A nanobody against an AlpA family transcriptional regulator

Our starting design is a nanobody that sits against a helix and a neighbouring loop of an AlpA family transcriptional regulator from Oxalobacteraceae.

The target: MNQPKKFLRLPAVIDIVGIQRTAIYERIKAGNFPKPISLGPRAVVWDSTEIASWQEDCIASARSPTPT

The starting nanobody, numbered sequentially rather than by an antibody scheme: DVQLVESGGGLVNPGGSLRLSCAASGRTGILLAMGWFRQAPGKEREFVVAIRISGRTKDAVSLEGRFTISRDNAKNTVYLQINSLRPEDTAVYYCASVDNNRYNINYLPEDFDYWGQGTLVTVSS

This is the structural model for those sequences.
């Protein structure tokens, strides 16, 4: 059973991923970071499981033995 | 160029099993995700299952867990185990992959950068 999802506001996302607001939004525009969820006109949040999944992909990619 | 080569297709009885393989070669770099689509005659290509470089998987809900994917990152190879085969599983199965610079994928055909030639799976009726 999956745990309930957590909605994270931007300050929490910054704290978890270690990159600043501008870099986060640049990555979103490029398709390289989870998109926020709109709960209303001034209420955007991120799904904590998507943030964790993004981190896992980043770690696996950085440590990949993939030949080139 | 990146090449994806599927193998393991064939004719099987209902209730049987098959294991498909897909090996990536060429200038592969790091592949964020690899997975499988299928296309039955007269139908649109549909998503089956994929596995990300992290090992996290996504499968089509309608397949009820009968399709299991695994990945060998060192070999750039994925395997698809298909169990409890049904006549409606008859299709050409395509391997597909995504380059490492994209997180936001919806598992639609347009999200995948490289495609194999396909391998035919026929389930007798």

Every structure and every effect on binding here comes from computation, not experiment.

From CDR1, I30 rests on the target's S61 and L32 on its D57. From CDR2, R52 forms a salt bridge with that same aspartate, S54 hydrogen-bonds to it and touches target E56, and I53 meets target A60. In CDR3, Y103 lies among the target's N32, F33, P34, S53 and W54, while N104 follows its loop from G31 to K35. Both make backbone hydrogen bonds with target G31. We compare each mutant with the incumbent, the best design so far.

We begin with L32→R in CDR1, and the predicted interaction is preserved. Leucine lay against target D57, whereas arginine only grazes it, forming no salt bridge despite its charge. Y103 gains hydrogen bonds to target E50 and S53, but with no overall gain we keep the starting design.

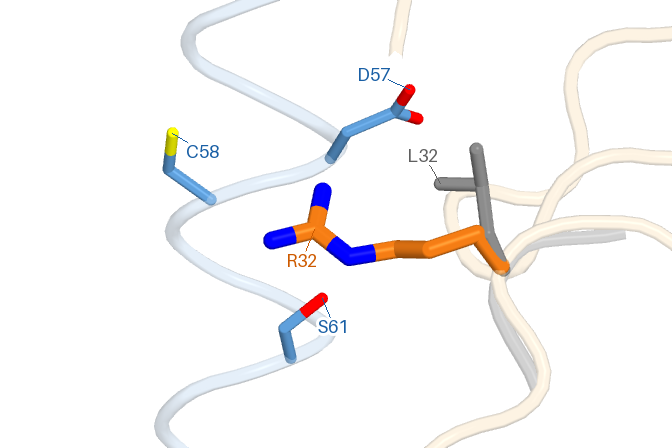
L32→R near target D57 and S61, with the old side chain gray, the new one orange and target residues blue. Only one of the repeated predictions is pictured each time, with dashes for its possible hydrogen bonds; the text counts only contacts that most of the models share.

Next we pair I30→L in CDR1 with I53→A in CDR2, and the computed effect on binding is negative. The isoleucines touched target S61 and A60 respectively, and the mutant cannot be placed reliably. Reshaping one and trimming the other may loosen the fit to the helix, though we cannot separate their effects.

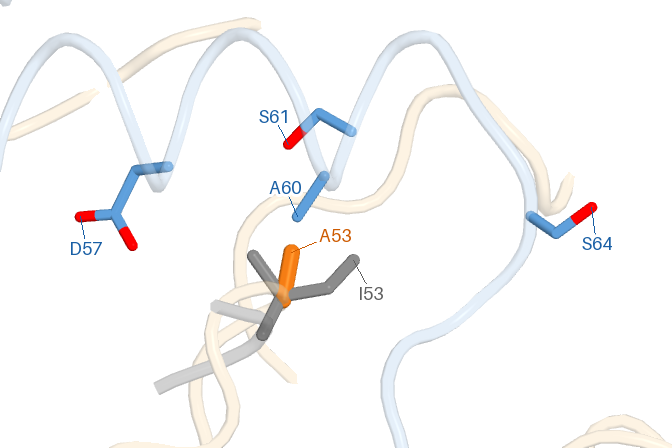
I53→A near target D57, A60 and S61.

S54→R, in CDR2, is predicted to reduce affinity. Serine lay against target E56 and hydrogen-bonded to D57; with arginine, no dependable binding arrangement emerges. A positive charge looks attractive beside these acids, but the long side chain may simply not fit.

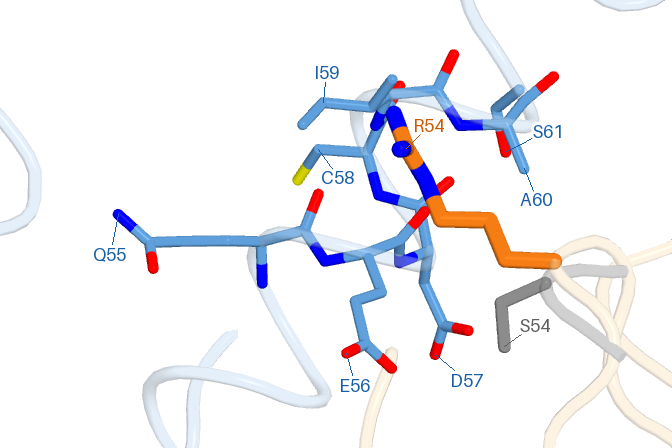
S54→R near target E56 and D57, laid onto the earlier design's pose.

Now L32→R returns with D113→A in CDR3, and this mutant is predicted to be the stronger binder. R32 rests on target S61 where leucine met D57. I53 adds contacts with target D57 and S61, and R102 reaches target G31. Since L32→R alone was neutral, the gain seems to need D113→A, yet neither residue at 113 steadily touches the target, so any effect is presumably indirect. Both changes enter the incumbent.

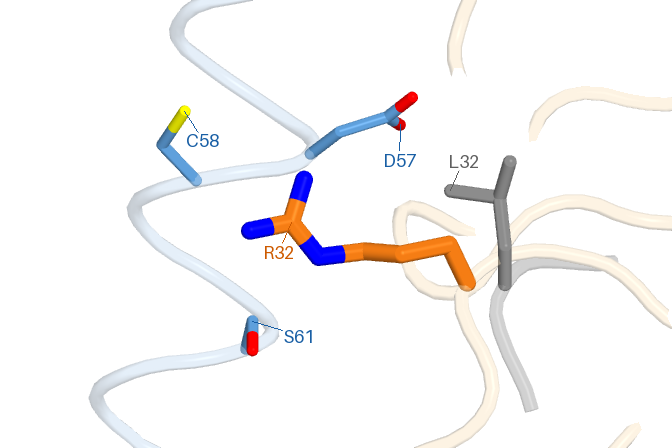
L32→R beside target D57, C58 and S61.

With S54→N and R56→G, both in CDR2, the nanobody is expected to bind far less tightly. In the incumbent, S54 hydrogen-bonds to target D57 and R56 to target S53. The mutant has no trustworthy pose, perhaps because asparagine crowds the first site, or because glycine abandons the second.

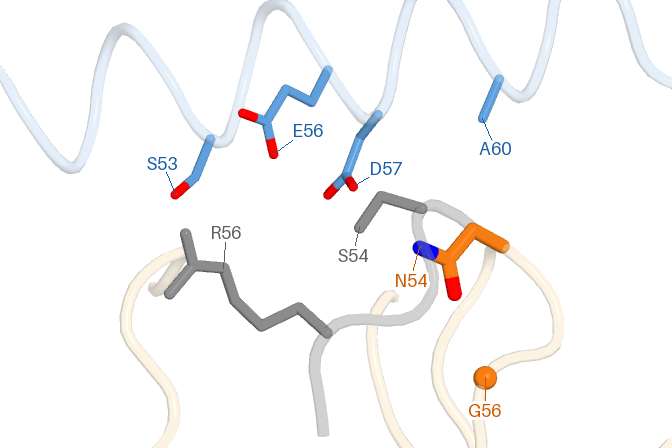
S54→N and R56→G near target S53, E56 and D57.

Once G29→R in CDR1 and N104→R in CDR3 are made, the predicted interaction is severely undermined. G29 only brushed target P67, but N104 hydrogen-bonded to the backbone at target G31 and F33. The model cannot settle this mutant on the target. An arginine near target K35 could be repelled, although either change may be responsible.

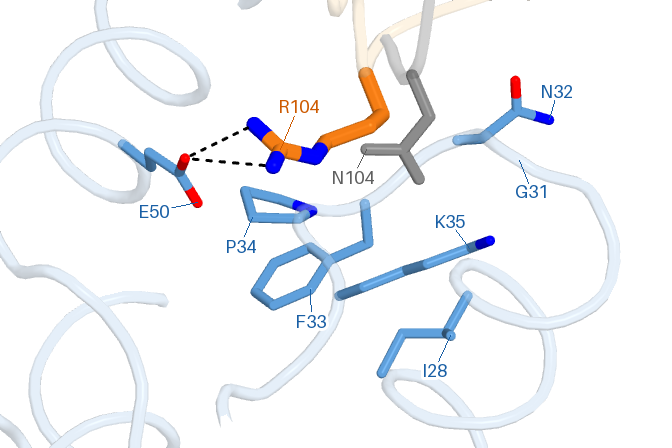
N104→R near target G31, F33 and K35.

For R32→Q with N104→V, the computed outcome is unfavorable. Glutamine makes a hydrogen bond to target S61, where arginine simply rested, but valine loses asparagine's hold on the target loop. R102 also leaves target G31, and Y103 loses a hydrogen bond to target E50. Those losses appear to outweigh the gains, which include a bond from R52 to target S53.

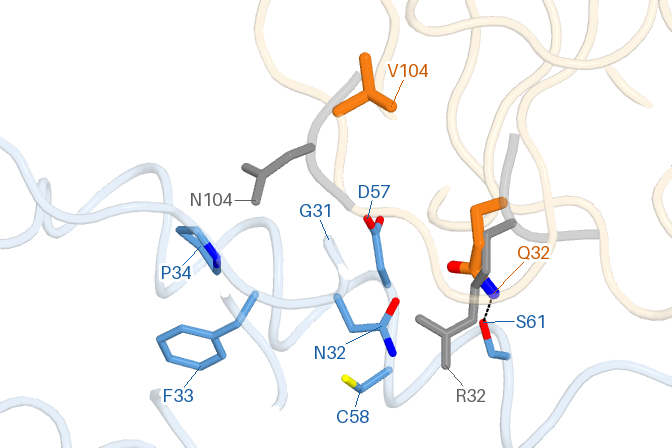
N104→V and R32→Q, with target G31, F33, D57 and S61.

R52→K, in CDR2, is predicted to cut affinity sharply. Arginine lay against target D57 in a salt bridge, and the lysine mutant finds no convincing placement. The charge is unchanged, so we infer that arginine's reach, or its flat group of hydrogen-bond donors, is what matters.

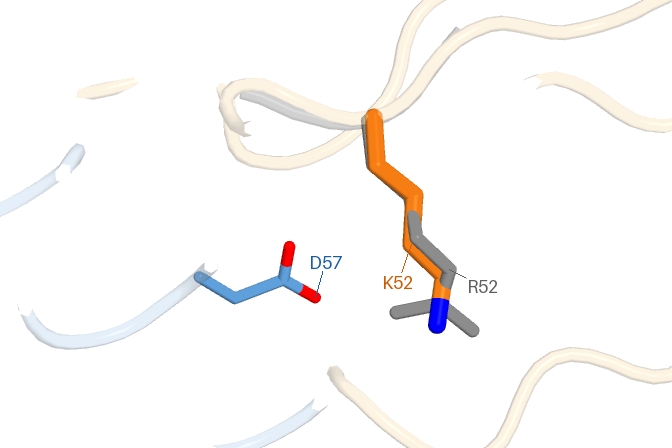
R52→K beside target D57.

Against the incumbent, N104→E is expected to give the stronger binder. Glutamate keeps the backbone bond to target G31, trades asparagine's bond to the F33 backbone for one to the K35 backbone, and lies against K35. A longer, acidic side chain plausibly suits that lysine's surroundings, though no salt bridge is seen. We carry E104 forward.

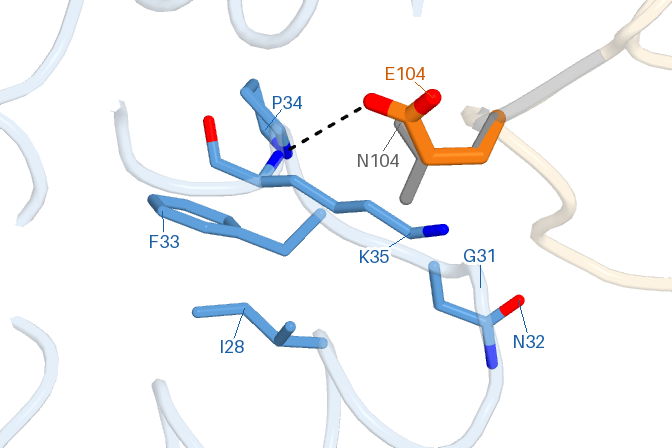
N104→E beside target G31, F33 and K35.

Combining Y103→Q and E104→V in CDR3 is predicted to make binding much weaker. Tyrosine nestled against target F33, P34 and W54 and hydrogen-bonded to E50 and S53, while glutamate held the loop at K35. No reliable pose remains. Losing the ring, the carboxylate or both could account for that.

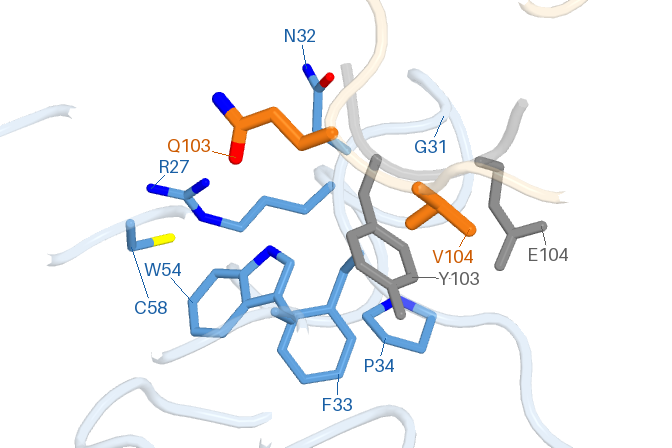
Y103→Q and E104→V near target G31, F33, P34 and W54.

Once G29→F and I30→V are made in CDR1, the predicted interaction is strengthened. Position 29 has no steady target contact before or after, and valine gives up isoleucine's contact with target S61. The contacts do not explain this result, and neither change can be credited alone. Both join the incumbent.

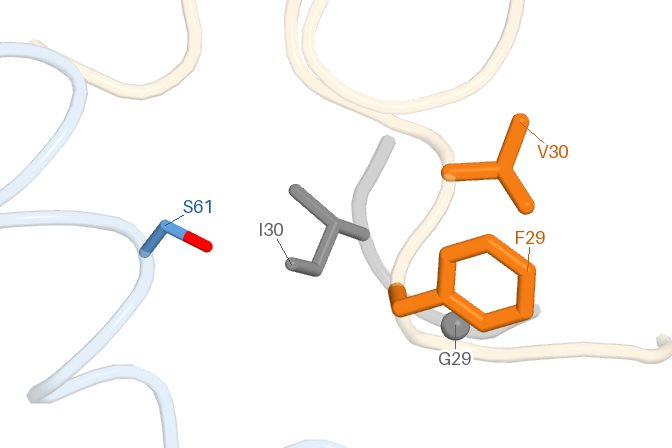
I30→V and G29→F, with target S61.

The computed effect of S54→D is strongly negative. Serine touched target E56 and hydrogen-bonded to D57, while the aspartate mutant cannot be docked with confidence. Every replacement tried here is larger than serine, which suggests a tight space, and aspartate probably adds repulsion from those acids.

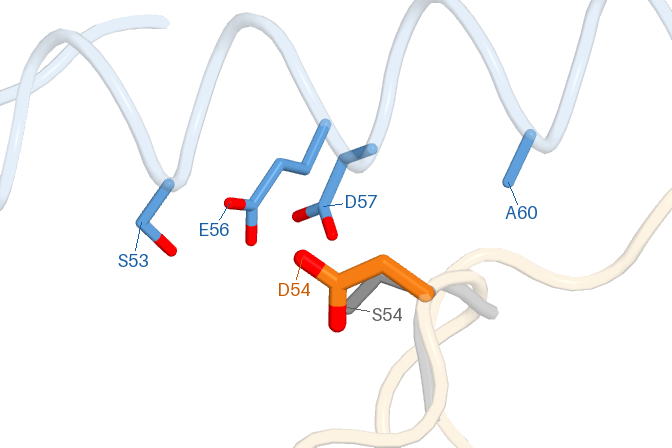
S54→D near target E56 and D57, laid onto the earlier design's pose.

R56→Y in CDR2 with E104→L in CDR3 is predicted to lower affinity greatly. By now R56 only skims target S53, whereas E104 bonds to the target loop, and the mutant's position is left uncertain. Leucine's side chain cannot hydrogen-bond to the K35 backbone, but the new tyrosine may also contribute.

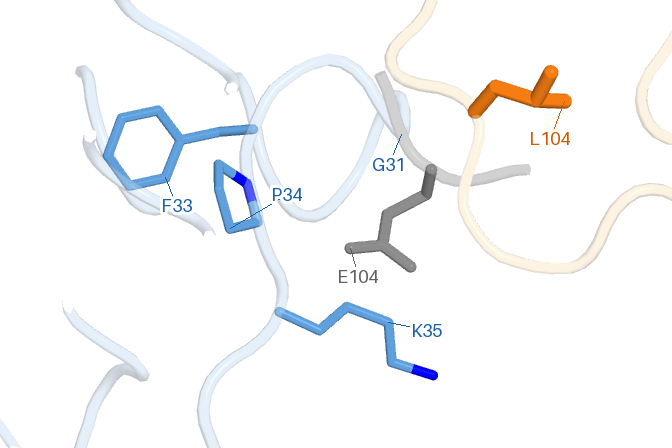
E104→L near target G31 and K35, laid onto the earlier design's pose.

With T28→Q in CDR1 and Y103→W in CDR3, the mutant is modelled as the weaker binder. Position 28 grazes target T66 and P67 either way. Tryptophan keeps tyrosine's neighbours and a hydrogen bond to target E50, but loses those to S53 and the E50 backbone. R32 leaves target D57, and E104 loses its bond to the K35 backbone. Salt bridges appear, from R56 to target D57 and from E104 to target K35, but evidently do not compensate. Tyrosine's hydroxyl may matter, though it is not tested alone.

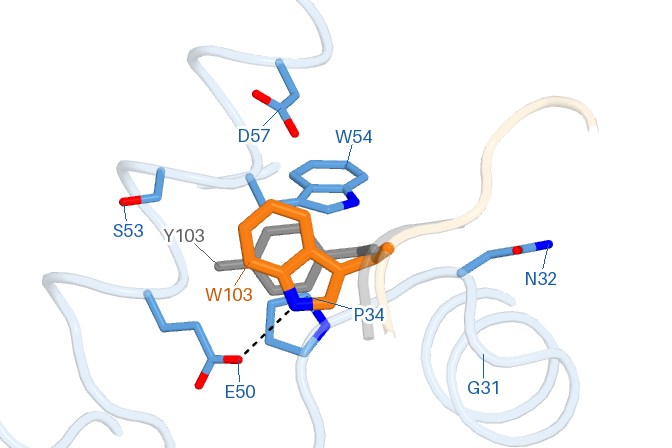
Y103→W among target P34, E50, S53 and W54.

The A33→L mutant, in CDR1, is predicted to bind less tightly than the incumbent. Neither side chain steadily touches the target, so the contacts offer no explanation. The extra bulk might disturb the nanobody's own loops.

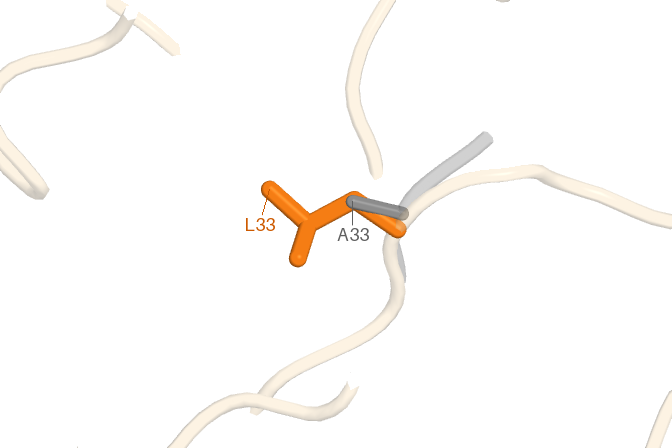
A33→L, with no target residue close enough to be drawn.

Once I53→N in CDR2 and Y103→D in CDR3 are made, the predicted interaction is badly undermined. Isoleucine spanned target D57, A60 and S61, and tyrosine lay between the target's loop and helix. The mutant has no credible pose. Both changes remove nonpolar surface, and aspartate may also be repelled by target E50.

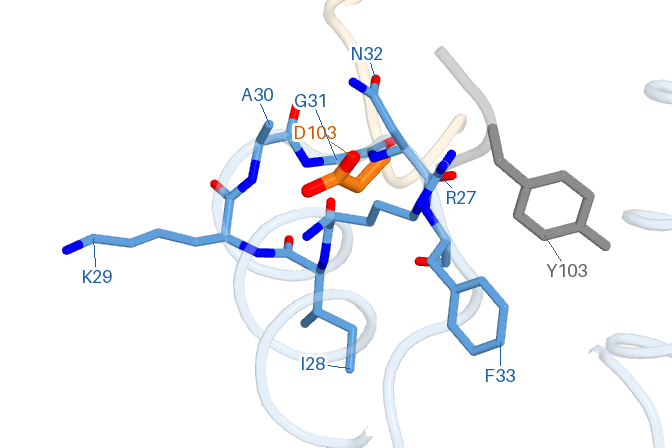
Y103→D near target G31, N32 and F33, laid onto the earlier design's pose.

The best design therefore carries G29→F, I30→V, L32→R, N104→E and D113→A. It is predicted to bind far better than the start, with moderate confidence in the modelled interface.

Its sequence: DVQLVESGGGLVNPGGSLRLSCAASGRTFVLRAMGWFRQAPGKEREFVVAIRISGRTKDAVSLEGRFTISRDNAKNTVYLQINSLRPEDTAVYYCASVDNNRYEINYLPEDFAYWGQGTLVTVSS

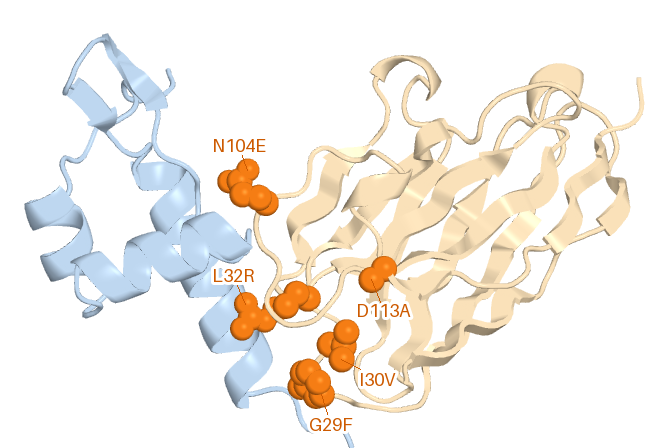
The final complex, with the target pale blue, the binder pale orange and side chains that differ from the start as orange spheres.

So what does this target want? Along its helix, the predictions favor arginine at binder position 52 to pair with target D57, a small serine at 54, and a nonpolar isoleucine at 53, with R32 alongside. At its loop, they favor backbone pairing with target G31, supported by R102, with tyrosine at 103 reaching target W54, E50 and S53, and glutamate at 104 beside target K35. The support for I53 and Y103 comes from contacts and paired changes. F29, V30 and A113 belong to favored combinations without steadily touching the target.

The predictions argue against lysine at binder position 52, larger or charged residues at 54, and leucine at 33. Less certainly, since these came with other changes, they discourage losing the ring at 103 or placing a basic or nonpolar residue at 104.